The target is an N-acetyltransferase from the TACK group.

Target sequence: MVEMEDIEEFPQLETDRLFLREMTIDDLKFYFRHFNNDKIVEGSCFPGPKSIEAARKELELYCIKPFKENRGIRWAIVRKAEGELIGTCGFYAWNKTAYRAEIGYDLNPAHWGQGIMTEALHAVLDYGFDRMGLNRIQAIIDSKNIRSMKVVRRLGFKKEGVLRENSYFNGQFRDEVCFSLLKNEWTKS

Starting binder: MKITERQMRKIFRYSVQESTDEEFEDIAEWYKQLEEAESVDEFMETEAAEEFLDFYRKRVLGE

A model of the two together, with the target as the first chain:
Amino acid sequence: MVEMEDIEEFPQLETDRLFLREMTIDDLKFYFRHFNNDKIVEGSCFPGPKSIEAARKELELYCIKPFKENRGIRWAIVRKAEGELIGTCGFYAWNKTAYRAEIGYDLNPAHWGQGIMTEALHAVLDYGFDRMGLNRIQAIIDSKNIRSMKVVRRLGFKKEGVLRENSYFNGQFRDEVCFSLLKNEWTKS
Amino acid sequence: MKITERQMRKIFRYSVQESTDEEFEDIAEWYKQLEEAESVDEFMETEAAEEFLDFYRKRVLGE
Repeated sequence: MVEMEDIEEFPQLETDRLFLREMTIDDLKFYFRHFNNDKIVEGSCFPGPKSIEAARKELELYCIKPFKENRGIRWAIVRKAEGELIGTCGFYAWNKTAYRAEIGYDLNPAHWGQGIMTEALHAVLDYGFDRMGLNRIQAIIDSKNIRSMKVVRRLGFKKEGVLRENSYFNGQFRDEVCFSLLKNEWTKS
Repeated sequence: MKITERQMRKIFRYSVQESTDEEFEDIAEWYKQLEEAESVDEFMETEAAEEFLDFYRKRVLGE
């Protein structure tokens, strides 16, 4: 019986300007402030944690446990020049039998407009296709979040369609847009 | 009953925010089972989903 070895250590990634590292409980203050930033909340249409205790639970549940339990991964995005934690990105909804995952990402608005998320996601996509063995990576983005849609378009994702009224946020039904990227589209580029 | 993946993620987010530390341990196990399922539809067939949605109705929706 032959098994492929699981990855024991969190895969740190590095780009020209960024370190992508494991999130730990020491990131709790960042998590609370970042995910209560109005522009982050508006873009994701997910409520921010109402207390530091709720933030701790979210950090554990969404950012730390998935890698430990071999069901997903979330990187902290650190800008090298300042040593500053400025955002997160990673894979969730990992369907291992379909070789598919969803990608999510968020960046401190002070760092927008500099190509940082595209730079980070290039490394993350390499990891997803090469190390996680993914065939399809998809992104579901609120139809009004033009900034996030531009990021995935720059990375070569293709728009598949509009999921009409696929979410509900702040008393309103919201349209979402599905984008996808296939392994053979990435490796050719 | 059809619940989209996006709706399910929001239900979990609200449930985490309303939980005590003891309730959180249950939520974490239910979420693990959601993520290990092949789809939200498959998760909805499980006893874990039934337990989780009962929790959500009582603790988050006040039912």

Every structure here is a model, and every statement about binding rests on a computed assessment of the interface, not on a measurement.

## Mutant 1: F24K+E35S

F24K+E35S was predicted to bind far worse than the starting design. In that parent, Phe24 on the binder's second helix lay against the target's Lys57, Glu60 and Leu61, while Glu35 formed a salt bridge with target Arg71. The mutant could not be placed reliably, so its contacts are unknown. A lysine near Lys57 may have been repelled, and serine cannot form the salt bridge, but the two effects could not be separated.

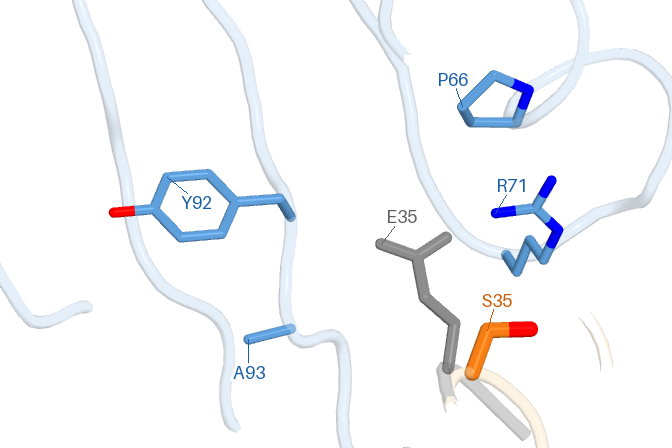
E35S, overlaid on the parent's pose near target Arg71 and Tyr92, with the old side chain gray, the new one orange and target residues blue. The close-ups each come from a single predicted structure, whose polar contacts are dashed; the discussion ignores those that don't recur across predictions.

## Mutant 2: F24Q

F24Q left predicted binding about the same, and the parent was retained. The glutamine gave up the ring's contacts with target Glu60 and Leu61, but stayed against Lys57 and hydrogen-bonded to its backbone. Binder Val16 meanwhile picked up target Leu61 and Tyr62. These gains may have offset the loss, and an aromatic ring appeared dispensable here.

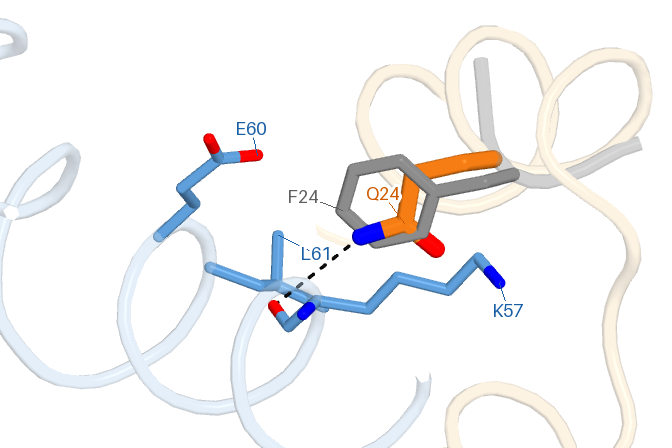
F24Q beside target Lys57, Glu60 and Leu61.

## Mutant 3: Y14H

With Y14H, the modelled interaction got stronger, and this mutant became the parent. Tyr14, on the first helix, had rested on Pro47 in a target loop, whereas the histidine only grazed Phe46. Nearby, binder Gln17 gained packing against target Glu58, and binder Glu5 no longer sat close to the like-charged target Glu102. The smaller ring may have let the helix settle more comfortably, since it contributed little contact itself.

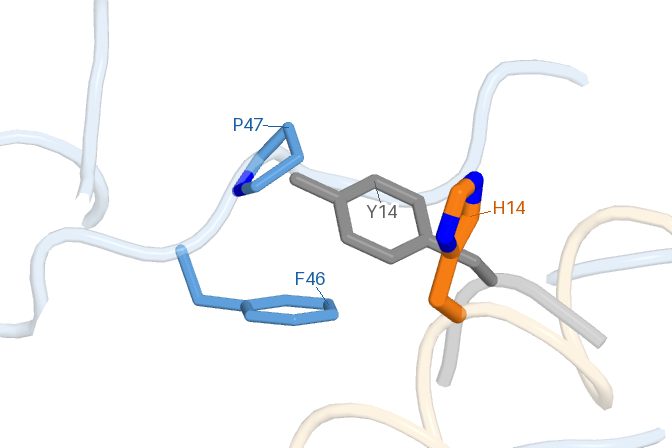
Y14H next to target Phe46 and Pro47.

## Mutant 4: V40F+T46S

V40F+T46S outperformed the parent in silico, and both substitutions were carried forward. Neither position 40, in the binder's third helix, nor position 46, in a loop, made lasting contact with the target before or after. Binder Arg6 and Arg9 actually lost their contacts with target Tyr92. The interface therefore did not explain the gain, and neither substitution could be credited individually.

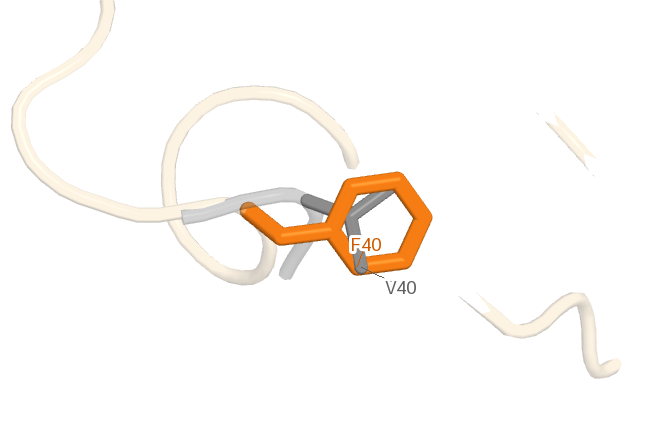
V40F, with no target residue near enough to be drawn.

## Mutant 5: R9K

R9K was predicted to weaken binding sharply and was dropped. Arg9, on the first helix, had packed against target Ala93; the lysine merely brushed Tyr62, Tyr92, Ala93 and Glu102. Elsewhere, binder Tyr31 lost its contact with target Arg71, although a few other contacts formed. Because the positive charge was preserved, the likely difference was arginine's longer reach and flat guanidinium group, which can lie against a surface as lysine's tip cannot.

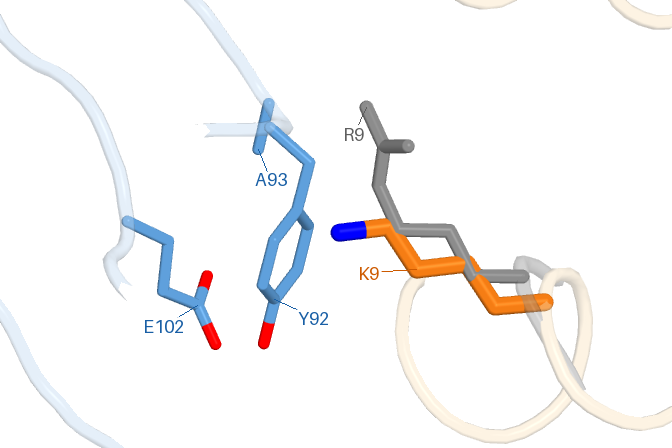
R9K near target Tyr92, Ala93 and Glu102.

## Mutant 6: R13W+F24N

The pair R13W+F24N underperformed by a wide margin in silico and was not kept. Arg13, on the first helix, had packed against target Phe46, Glu58 and Tyr62, with a salt bridge to Glu58 and a backbone hydrogen bond to Tyr62. Tryptophan preserved the packing but neither polar interaction. Asn24 touched only target Lys57, losing Glu60 and Leu61. Since glutamine had been tolerated at 24, suspicion fell on position 13, though this mutant alone could not settle it.

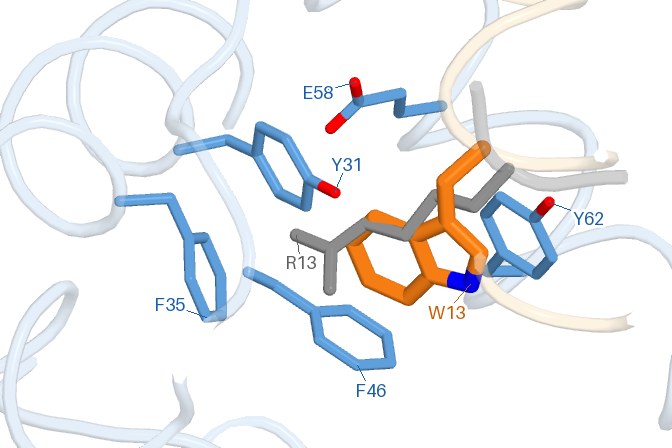
R13W among target Tyr31, Phe35, Phe46, Glu58 and Tyr62.

## Mutant 7: R6Y+Y31D

R6Y+Y31D was expected to hurt binding badly, so the parent stood. Binder Arg6 had formed salt bridges with Glu102 and Glu176 on the target's strands while leaning on Ile140. Tyrosine kept Ile140 and hydrogen-bonded to Glu176, but a neutral ring cannot balance two carboxylates. On the second helix, binder Tyr31 had covered target Leu61, Tyr62 and Arg71. Aspartate kept Leu61 and formed a salt bridge with Arg71, but lost Tyr62. Either exchange could have been costly.

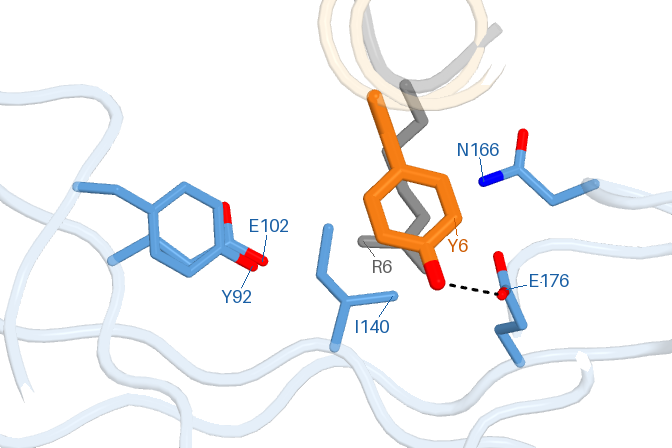
R6Y facing target Glu102, Ile140 and Glu176.

## Mutant 8: R9A+D21Y

Predicted binding fell steeply with R9A+D21Y, and both were discarded. Ala9 lost target Ala93 and made only glancing contact with Tyr62. At the start of the second helix, Asp21 had paired with target Arg56 and Lys57; tyrosine replaced those salt bridges with packing on the same residues and Glu53. The result was consistent with a need for arginine at 9, but the lost acid may also have mattered.

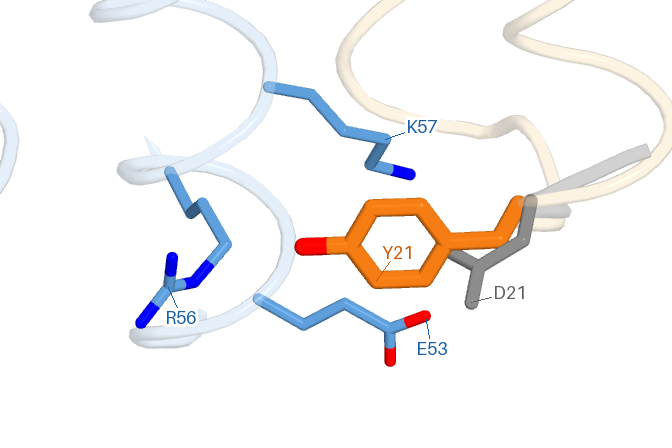
D21Y against target Glu53, Arg56 and Lys57.

## Mutant 9: K10N+E38Y

K10N+E38Y made no appreciable difference to predicted binding and was not adopted. Asn10, on the first helix, kept the lysine's packing against target Phe46 but lost its salt bridge to Glu176. In a binder loop, Glu38 had made a backbone hydrogen bond to target Asn95, whereas Tyr38 rested on Thr97. Unless the substitutions cancelled each other, neither lost interaction was critical, perhaps because Arg6 still paired with target Glu176.

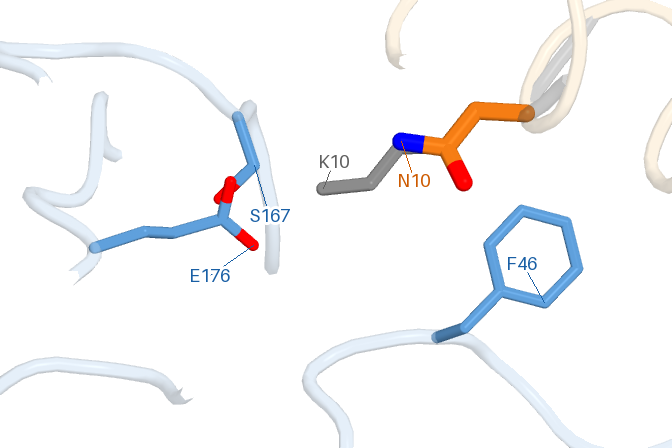
K10N near target Phe46, Ser167 and Glu176.

## Mutant 10: I11M+W30Q

I11M+W30Q was predicted to bind better and became the new parent. Position 11, on the first helix, and position 30, on the second, had no persistent target contacts in either design. The one change at the interface was a salt bridge from binder Glu35 to target Arg71, which the starting design had also made. A subtle adjustment of the binder's helices might have restored it, but the contacts did not show how, or which substitution was responsible.

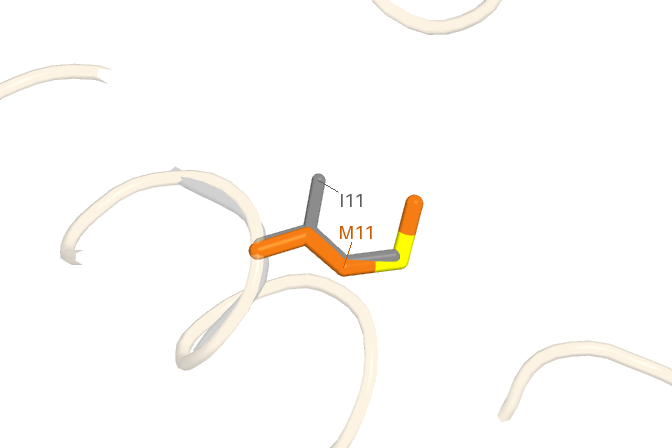
I11M, with no target residue within drawing range.

## Mutant 11: E63Q

With E63Q, the modelled interaction was essentially unchanged, and the parent stayed. Neither glutamate nor glutamine at the binder's C-terminus engaged the target, so removing this side-chain charge presumably had little to act on.

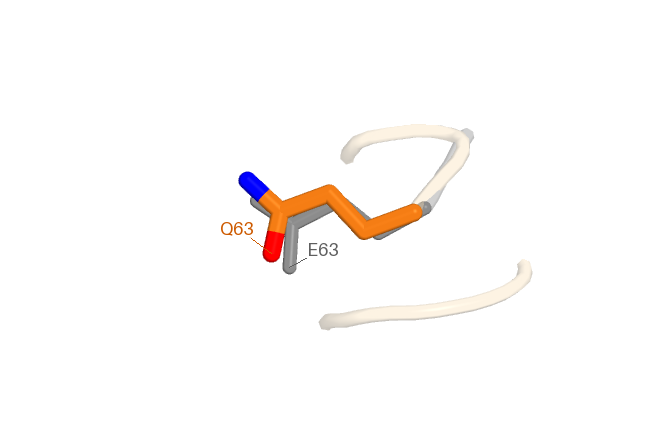
E63Q, with no target residue close enough to show.

## Mutant 12: R13W

On its own, R13W was predicted to bind much worse and was set aside. The tryptophan still packed on target Phe46 and Glu58, and the backbone hydrogen bond to Tyr62 survived, but the Tyr62 packing and the Glu58 salt bridge disappeared. Binder Gln17 also lost target Pro49, and a new salt bridge from binder Glu18 to target Lys50 did not make up the difference. Both tryptophan mutants lacked the bridge to Glu58, suggesting that this aromatic-lined site needed a positive charge as well as packing.

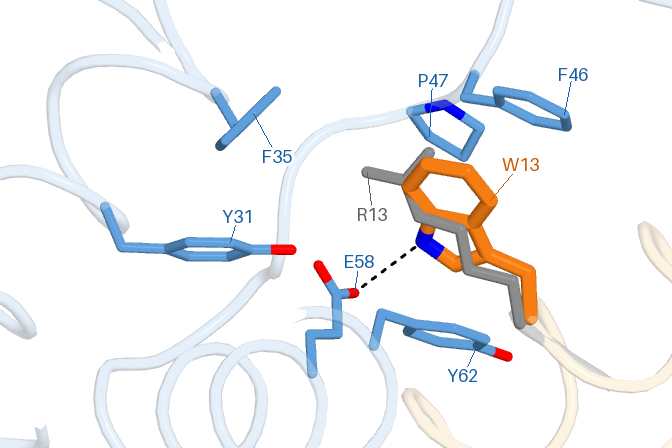
R13W surrounded by target Phe46, Pro47, Glu58 and Tyr62.

## Mutant 13: L34F+E63Q

L34F+E63Q performed on a par with the parent in silico and was not carried forward. Position 34, on the second helix, stayed clear of the target as either leucine or phenylalanine, as did the terminal residue. Binder Arg9 regained packing on target Tyr92, with no evident benefit.

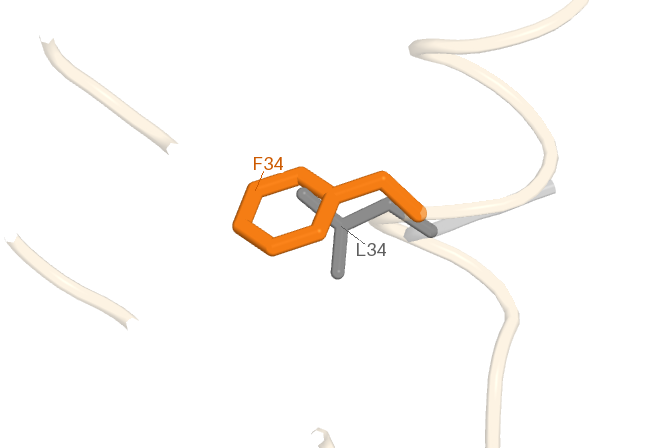
L34F, too far from the target for any of its residues to be drawn.

## Mutant 14: K2N+E63Q

K2N+E63Q was expected neither to help nor to hurt, leaving the parent in place. The substitutions removed one charge from each end of the binder. Neither position held a target contact before or after, which probably accounted for the indifference.

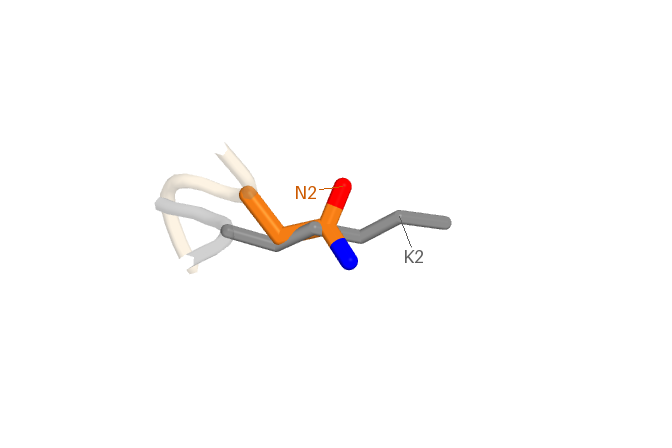
K2N, with no target residue near enough to appear.

## Mutant 15: R13K+V16L

The modelled interaction became much weaker with R13K+V16L, which was rejected. No reliable pose emerged. In the parent, binder Arg13 and Val16 sat a helical turn apart and both touched target Glu58, with Val16 also against Lys57. Lysine might have failed to reproduce arginine's packing and hydrogen-bonding geometry despite its charge, or leucine might have crowded the target helix. The pair could not distinguish these explanations.

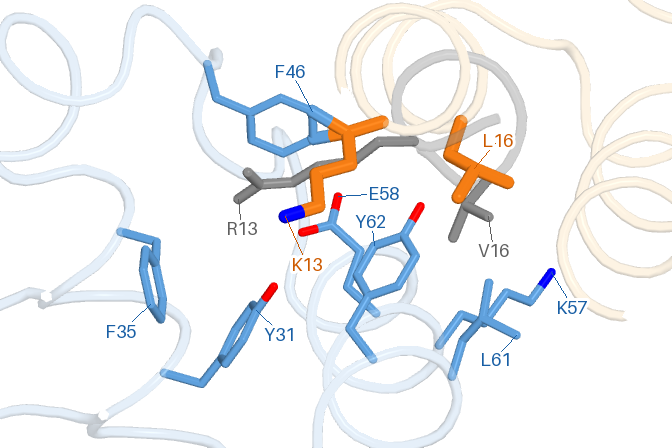
R13K+V16L beside target Phe46, Lys57, Glu58, Leu61 and Tyr62.

## Mutant 16: K10E+H14W

K10E+H14W was predicted to weaken binding severely and went no further. Here too the model gave no trustworthy placement. Binder Lys10 had paired with target Glu176, so glutamate would plausibly turn attraction into repulsion, a harsher change than the neutral asparagine tolerated earlier. His14 had only skimmed target Phe46, and tryptophan added bulk where a smaller ring had been favored over tyrosine. Either or both could have been responsible.

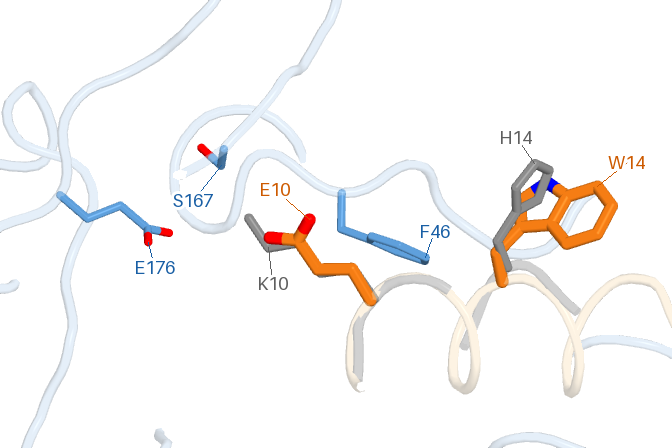
K10E+H14W, overlaid on the parent's pose near target Phe46, Ser167 and Glu176.

## Mutant 17: Q7L+Q17V

Q7L+Q17V underperformed heavily in silico, and the parent was kept. Position 7, on the first helix, made no stable target contact with either side chain. Gln17, further along that helix, had linked a target loop and helix, hydrogen-bonding to the Pro47 backbone and to Glu58 while packing on Pro49 and Glu58. Valine touched target Ala54 and Glu58, but its side chain can form no hydrogen bonds. That loss was the likelier cause, although Q17V was not tested alone.

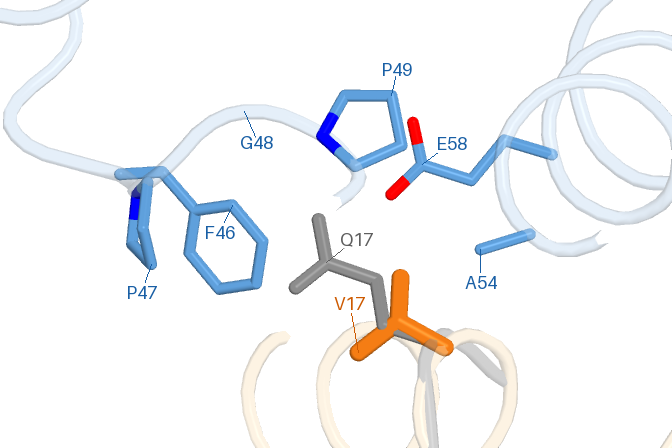
Q17V between the target's Phe46–Pro49 loop and its Ala54 and Glu58.

## Mutant 18: K10R+E36Q

For K10R+E36Q, predicted binding remained about level, and neither substitution was retained. Arg10 kept target Phe46, added packing on Ser167 and hydrogen-bonded to the backbones of Cys45 and Tyr168, but gave up the Glu176 salt bridge. Position 36, on the second helix, only grazed target Glu69 as either residue. The new contacts at position 10 appeared to be an even trade.

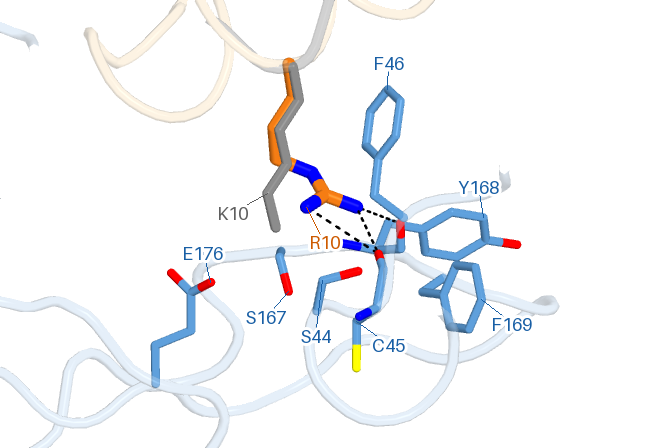
K10R near target Cys45, Phe46, Ser167, Tyr168 and Glu176.

## The final design

The best design was mutant 10, which carried I11M, Y14H, W30Q, V40F and T46S. It had a confidently modelled interface and was predicted to bind far better than the starting design, although none of the five substituted residues made substantial contact with the target.

Final binder: MKITERQMRKMFRHSVQESTDEEFEDIAEQYKQLEEAESFDEFMESEAAEEFLDFYRKRVLGE

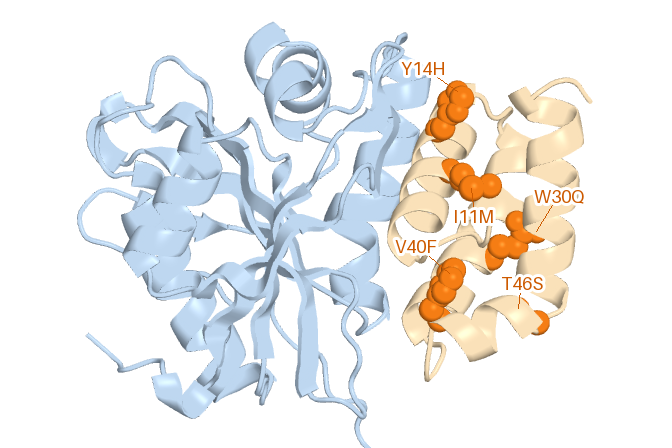
The final complex, with the target pale blue, the binder pale orange and the side chains that differ from the start as orange spheres.

## What this target wants

The predictions favored a first helix presenting long, basic and polar side chains. The firmest evidence, from single substitutions, supported Arg13 against target Phe46, Glu58 and Tyr62, and Arg9 against target Ala93. Paired substitutions also pointed to Arg6 for target Glu102 and Glu176, Gln17 for the Pro47 backbone and Glu58, and a compact Val16 against Lys57 and Glu58. Histidine was preferred to tyrosine at 14, while position 10 appeared to accept lysine, arginine or asparagine.

On the second helix, the favored design placed acids opposite basic target residues, Asp21 at Lys57 and Glu35 at Arg71, and laid Tyr31 across target Leu61, Tyr62 and Arg71. None of these was tested alone. Position 24 accepted phenylalanine or glutamine, and the termini seemed permissive.

The predictions argued most clearly against lysine at 9 and tryptophan at 13. With less certainty, they disfavored an acid at 10, extra bulk at 14 or 16, and trading salt bridges or hydrogen bonds for packing at 6, 17 or 21. The predicted gains came from the edge of the interface and beyond it, with the central contacts preserved.